Researcher: A methionine on a target helix sits at the heart of this site, surrounded by side chains from our nanobody. The target is an XRE family transcriptional regulator from Bacteroidota, possibly just one domain of it.

Target sequence: MESPSHLRHIGAMVKQAREYRGLSQEKLAENAALRRATIVDIELGKTNFEINTLVRIASALNFYLDVNLTPAD

Starting nanobody: QVQLVETGGGLVQAGGSLRLSCAASGNISSIEANGWFRQAPGKQRELVAAISRDGIKLYADSVKGRFTISRDNTKGSVYLQMNSLKPEDTAVYYCAARVDGGDPFGLDYWGRGTQVTVSS

Predicted structure:
Amino acid sequence: MESPSHLRHIGAMVKQAREYRGLSQEKLAENAALRRATIVDIELGKTNFEINTLVRIASALNFYLDVNLTPAD
Amino acid sequence: QVQLVETGGGLVQAGGSLRLSCAASGNISSIEANGWFRQAPGKQRELVAAISRDGIKLYADSVKGRFTISRDNTKGSVYLQMNSLKPEDTAVYYCAARVDGGDPFGLDYWGRGTQVTVSS
């Protein structure tokens, strides 16, 4: 079974942001009050996380999260 | 392989606006996330804004409310609308694309950059 593509895409963005903040997965997990395995799985697109988890990750990275609905074509 | 080209930089007075564009070519369907970075003289390159392919966005505190990242999924183009510009926004701006977000195969592709200069 393959992970949904949107989970992979979000994971790629999280990894990009974490790496350019210079944080390890462990340190990000500590700052977000999550398990390290949770960060690993999110970055690999392997878990269907709750939106609050993403908010906590963005806050721990000192970024503001912006989510919008765009009409599908 | 992905190639990225930034356009839209230039000289602008403080309080002004610029719109940066990032044209992508090559295997654009493999891009999973995009980012705009900037580097001022003597400083480290910093991530200014990021967008997932599905439109989830992150902004640095320094640009929140002033800059907007967007992506045209049909063309694979990425944009940075910069409003209320300040002299401290002066930098070379780079667009980047992340392909295959898995750890061993994650690759970042970069444009050559475009200069943004904000005069007081």
């Amino acid at each position: 079974m393959e992970s949904p593509s949107h989970l992979r895409h979000i994971g790629a963005m999280v990894k990009q942001a974490r790496e350019y903040r210079g944080l390890s997965q462990e340190k990000l997990a500590e700052n977000a009050a999550l398990r390290r395995a949770t960060i690993v799985d999110i970055e690999l697109g392997k878990t269907n996380f709750e939106i609050n988890t993403l908010v906590r990750i963005a806050s721990a990275l000192n970024f503001y999260l912006d989510v919008n609905l765009t009409p599908a074509d | 392989q992905v190639q990225l080209v930034e356009t839209g930089g230039g000289l602008v007075q403080a309080g002004g606006s610029l719109r940066l564009s990032c044209a992508a070519s090559g295997n654009i369907s493999s891009i999973e996330a995009n980012g705009w970075f900037r580097q001022a003289p003597g400083k480290q390159r910093e991530l200014v804004a990021a967008i997932s392919r599905d439109g989830i966005k992150l902004y640095a505190d320094s640009v929140k409310g002033r800059f907007t990242i967007s992506r045209d999924n049909t063309k694979g183009s990425v944009y940075l609308q910069m409003n209320s510009l300040k002299p401290e926004d002066t930098a070379v701006y780079y667009c980047a694309a992340r392909v295959d977000g898995g750890d061993p195969f994650g690759l970042d592709y970069w444009g050559r950059g475009t200069q943004v200069t904000v005069s007081s």

Modeller: Every structure and binding effect here is inferred by computation, not observed. Numbering runs sequentially along each chain, with no antibody scheme. That methionine is target M13, on the helix running through H9, Q16 and Y20. Nearby, the binder's CDR2 pairs with a target strand at Y64 and D66.

Researcher: What does A33Y do in CDR1?

Modeller: It ranks lower than the start. The alanine fits against target A12 and M13, whereas the tyrosine variant has no reliable placement. The ring is probably too large.

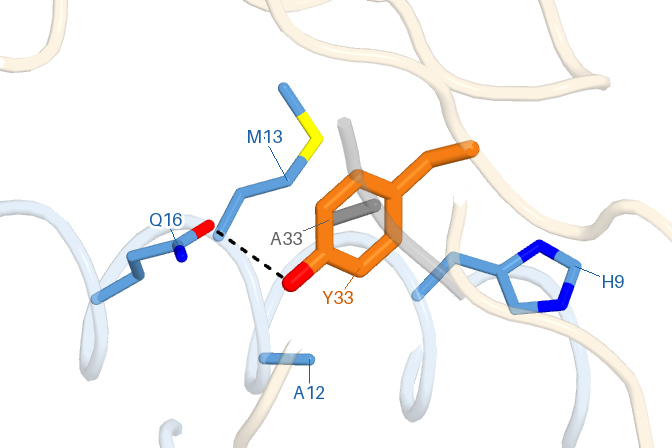
A33Y near target A12, M13 and Q16, with the old side chain gray, the new one orange and target residues blue. Only one of the repeated predictions is pictured each time, with dashes for its possible hydrogen bonds; the text goes by what most predictions agree on, which may be fewer bonds.

Researcher: And G55A+I56L in CDR2?

Modeller: Predicted affinity decreases. Binder G55 only grazes target D66, while I56 rests on target I10, M13 and V67. The variant's binding mode is uncertain, and neither change can be singled out.

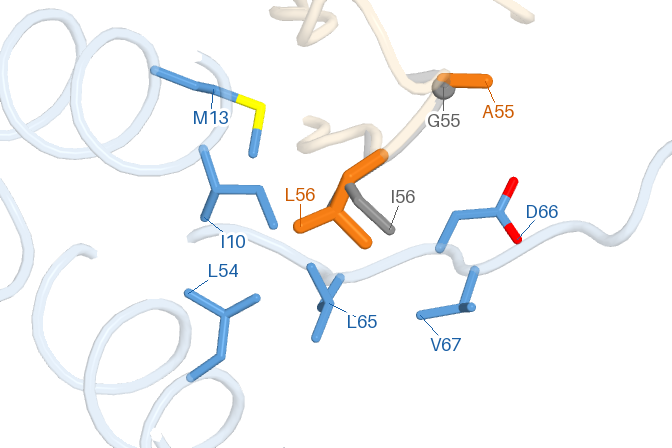
G55A+I56L near target I10, M13, D66 and V67.

Researcher: What about G106D in CDR3?

Modeller: The ranking is essentially unchanged, so the start remains the running best. Neither glycine nor aspartate keeps a contact with the target.

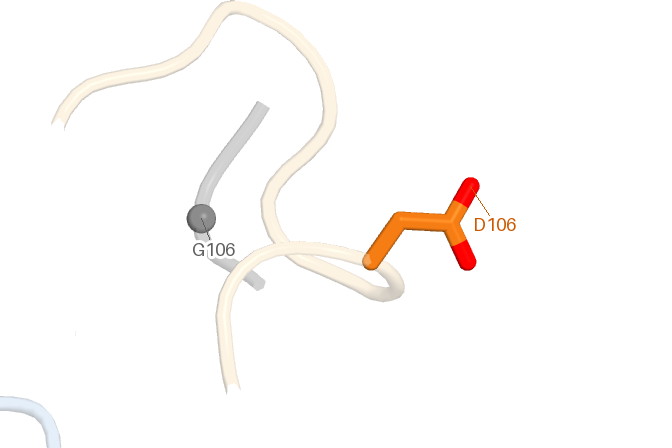
G106D, with the old binder laid onto the new pose and no target residue close enough to draw.

Researcher: How does D54L+R98A fare?

Modeller: It ranks lower. In CDR2, D54 touches target H6 and hydrogen-bonds to H9. In CDR3, R98 lies along target A12 and Q16 and forms a salt bridge with E19. Neither replacement can make those side-chain bonds, though the new contacts are unresolved.

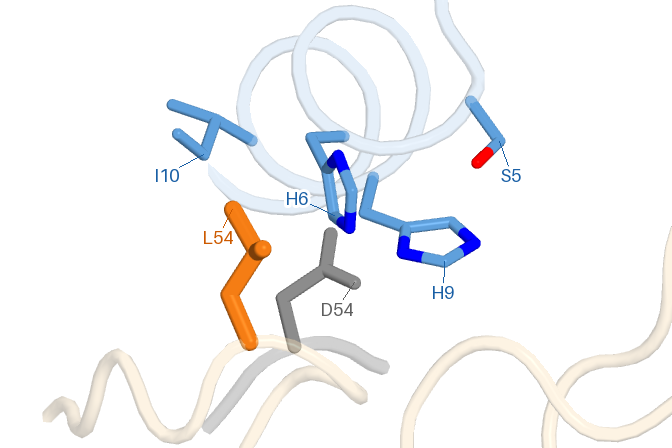
D54L near target H6, H9 and I10.

Researcher: And R98I alone?

Modeller: Predicted affinity decreases, and no dependable pose emerges. Binder D108 sits near target E19, so removing arginine may both cost the salt bridge and leave two negative charges uncompensated.

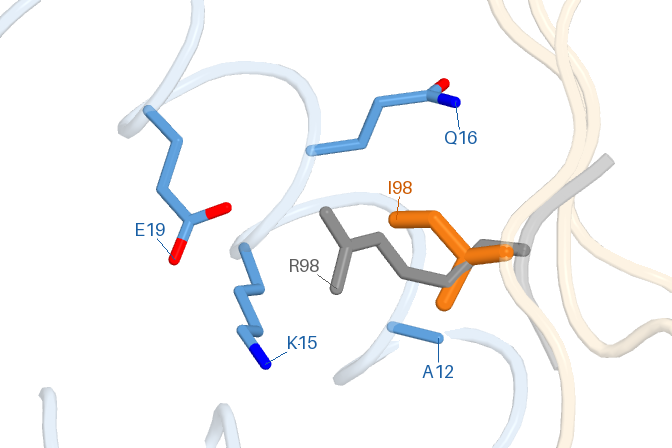
R98I near target A12, K15, Q16 and E19.

Researcher: What happens with D54V+R98M?

Modeller: This step also ranks lower. Hydrophobic side chains again replace the polar partners of target H9 and E19, and where they settle is unclear.

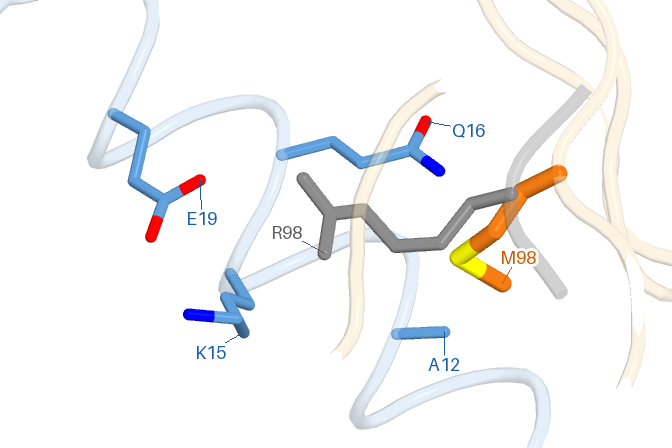
R98M near target K15, Q16 and E19.

Researcher: What about K57E in CDR2?

Modeller: Predicted affinity decreases. Binder K57 lies against target D66, and their backbones share a hydrogen bond. The variant cannot be placed reliably, but glutamate plausibly repels that aspartate.

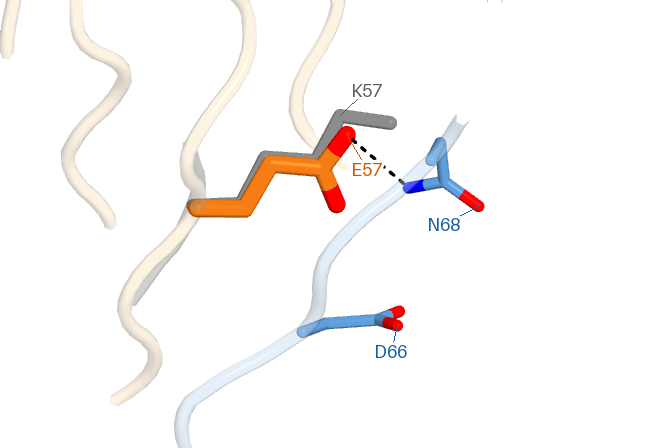
K57E near target D66 and N68.

Researcher: And S52L+L58I, both in CDR2?

Modeller: That ranks far lower. Binder S52 nestles against target H9, I10 and M13, while L58 spans target M13, F63 and L65. Without a trustworthy pose, crowding at 52 and altered branching at 58 are both possible causes.

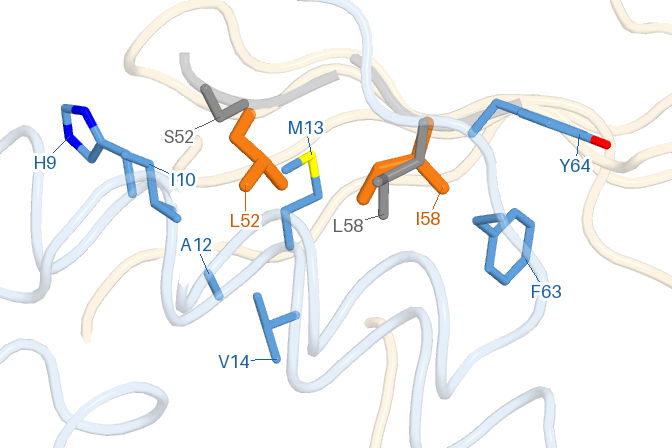
S52L+L58I laid onto the earlier design's pose, near target H9, I10, M13 and F63.

Researcher: What does I56W do?

Modeller: It ranks lower, so we still hold the starting design. Tryptophan may be too bulky for isoleucine's place against target I10, M13 and V67, although its own position is uncertain.

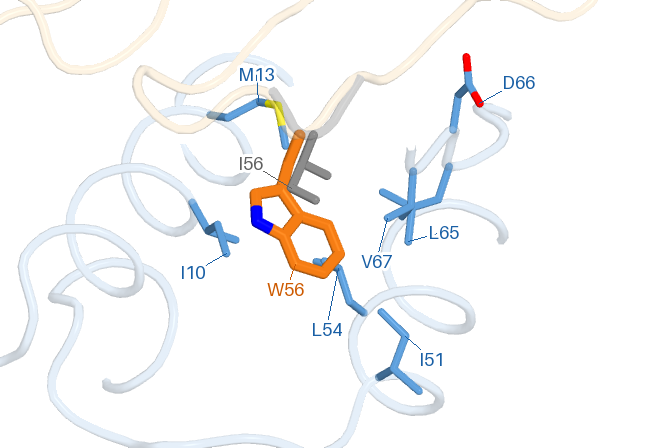
I56W near target I10, M13 and V67.

Researcher: How about R98M+D108K in CDR3?

Modeller: Predicted affinity increases, making this the running best. M98 leans on target Q16, giving up arginine's bridge to E19 but also its unfavorable proximity to K15. K108 has no persistent contact, so aspartate's hydrogen bond to target Y20 goes, along with its repulsion from E19. Every earlier loss of R98 left D108 in place, which suggests that the two charges are best changed together. No step tests D108K alone.

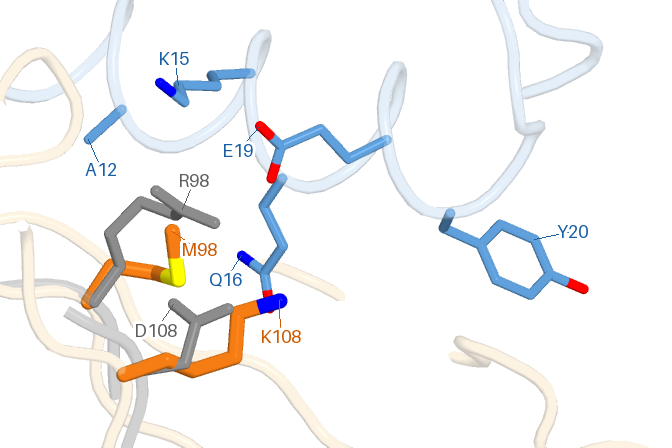
R98M+D108K near target K15, Q16, E19 and Y20.

Researcher: On that design, what does L58I+G101N do?

Modeller: It ranks far lower and is dropped, with no convincing pose. G101 in CDR3 has no stable target contact, whereas L58 touches target M13, F63 and L65. Both steps containing L58I fall steeply, which casts suspicion on it without isolating it.

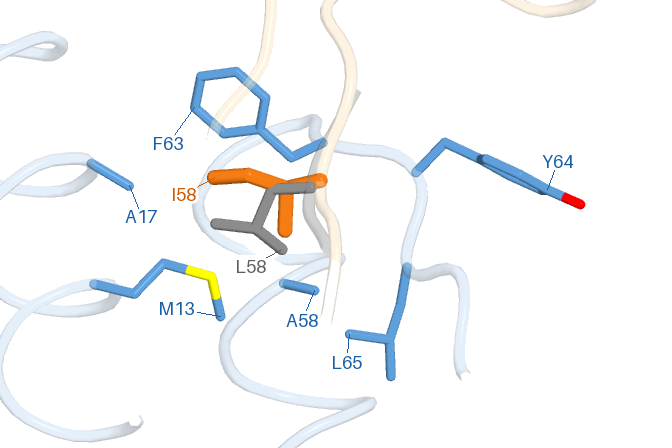
L58I near target M13, F63 and L65.

Researcher: And I56P?

Modeller: It ranks higher and is carried forward. Proline keeps the contact with target I10 but loses M13 and V67, and binder S52 loses touch with target H9. Those losses do not explain the gain. Perhaps proline's compact ring steadies the CDR2 turn.

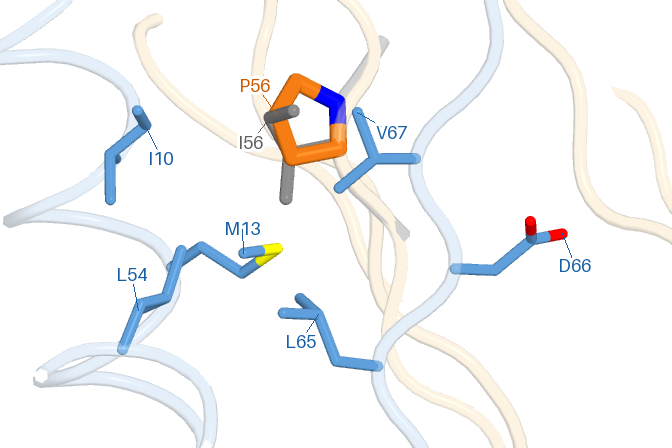
I56P near target I10, M13 and V67.

Researcher: What comes of E32L+S52A?

Modeller: Predicted affinity increases, and both changes stay. In CDR1, L32 gives up glutamate's salt bridge to target R8, keeps H9 and adds A12. A52 meets target H9 as well as I10 and M13. Meanwhile, binder D100 takes over the bridge to R8. Better nonpolar packing on the helix is a reasonable reading, but the credit cannot be divided.

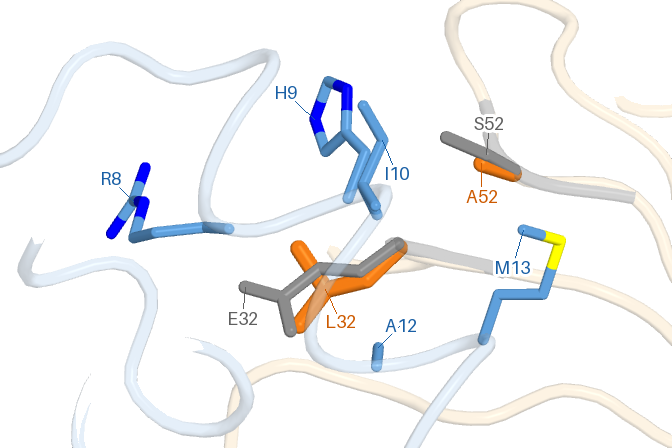
E32L+S52A near target R8, H9, I10, A12 and M13.

Researcher: What about D54A?

Modeller: It ranks higher and becomes the running best. Aspartate hydrogen-bonds to target H9 and the backbone of H6. Alanine still touches both histidines and bonds to H9 through its own backbone, perhaps sparing the cost of stripping water from a charge. The earlier leucine and valine came with R98 changes, so they establish no size limit here.

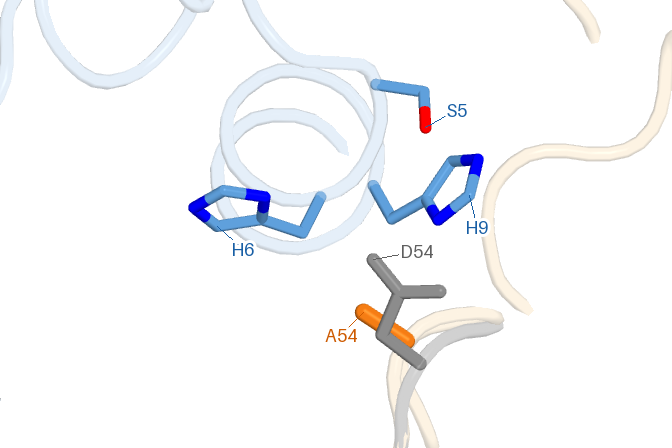
D54A near target S5, H6 and H9.

Researcher: And P56E?

Modeller: Predicted affinity decreases sharply, so proline stays against target I10. The glutamate variant finds no settled arrangement. It may loosen the turn while bringing a charge into hydrophobic surroundings.

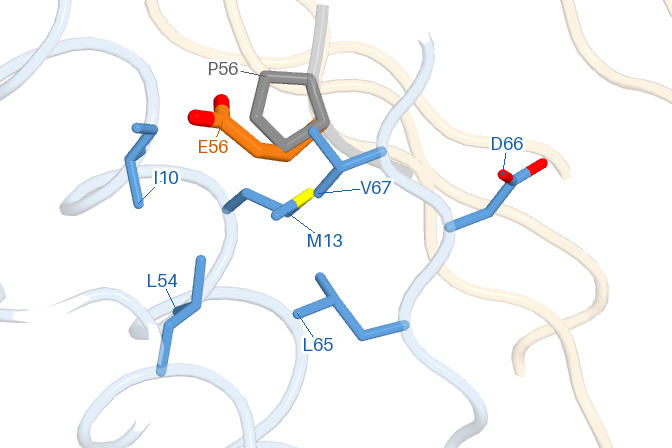
P56E laid onto the earlier design's pose, near target I10, M13, D66 and V67.

Researcher: How does A33T+M98L compare?

Modeller: It ranks lower and is not kept. T33 retains target A12 and M13 and adds Q16. M98, by now against target K15 and Q16, gives way to a leucine touching A12 and K15. These shifts offer no clear explanation.

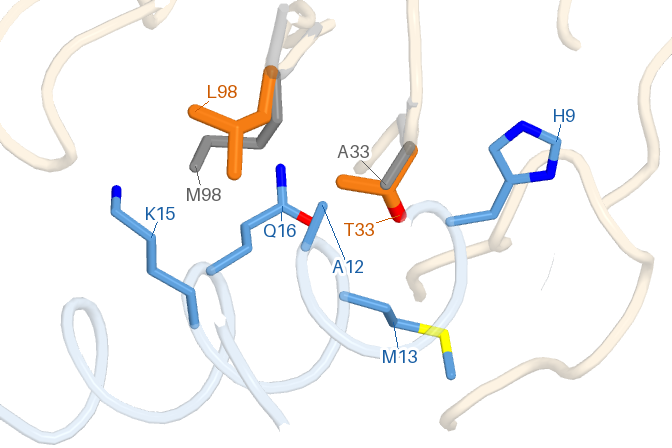
A33T+M98L near target A12, M13, K15 and Q16.

Researcher: Which design is best overall?

Modeller: The one carrying E32L+S52A+D54A+I56P+R98M+D108K. It ranks far higher than the start, and its interface is predicted with confidence.

Final sequence: QVQLVETGGGLVQAGGSLRLSCAASGNISSILANGWFRQAPGKQRELVAAIARAGPKLYADSVKGRFTISRDNTKGSVYLQMNSLKPEDTAVYYCAAMVDGGDPFGLKYWGRGTQVTVSS

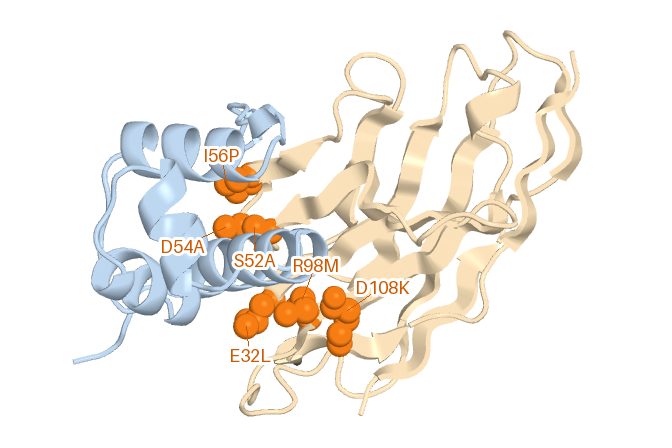
The final complex, with the target pale blue, the binder pale orange and side chains that differ from the start as orange spheres.

Researcher: So what does this target want from a binder?

Modeller: The predictions favor compact nonpolar side chains around target M13: alanines at binder 33, 50 and 52, with leucine at 58 reaching target F63 and L65. Along the helix, they favor binder L32 and A54 against H9, proline at 56 against I10, and methionine at 98 against K15 and Q16, accompanied by lysine at 108. Binder D100 supplies the acid for target R8.

The backbones of binder K57 and Y59 pair with target D66 and Y64, while framework F37 and L47 cover target Y20, though no step probes those framework positions.

The predictions argue against large aromatics at binder 33 or 56, glutamate at 56 or 57, and removing R98 while D108 remains near target E19. Leucine at 52 and isoleucine at 58 also look risky, on the evidence of paired changes only.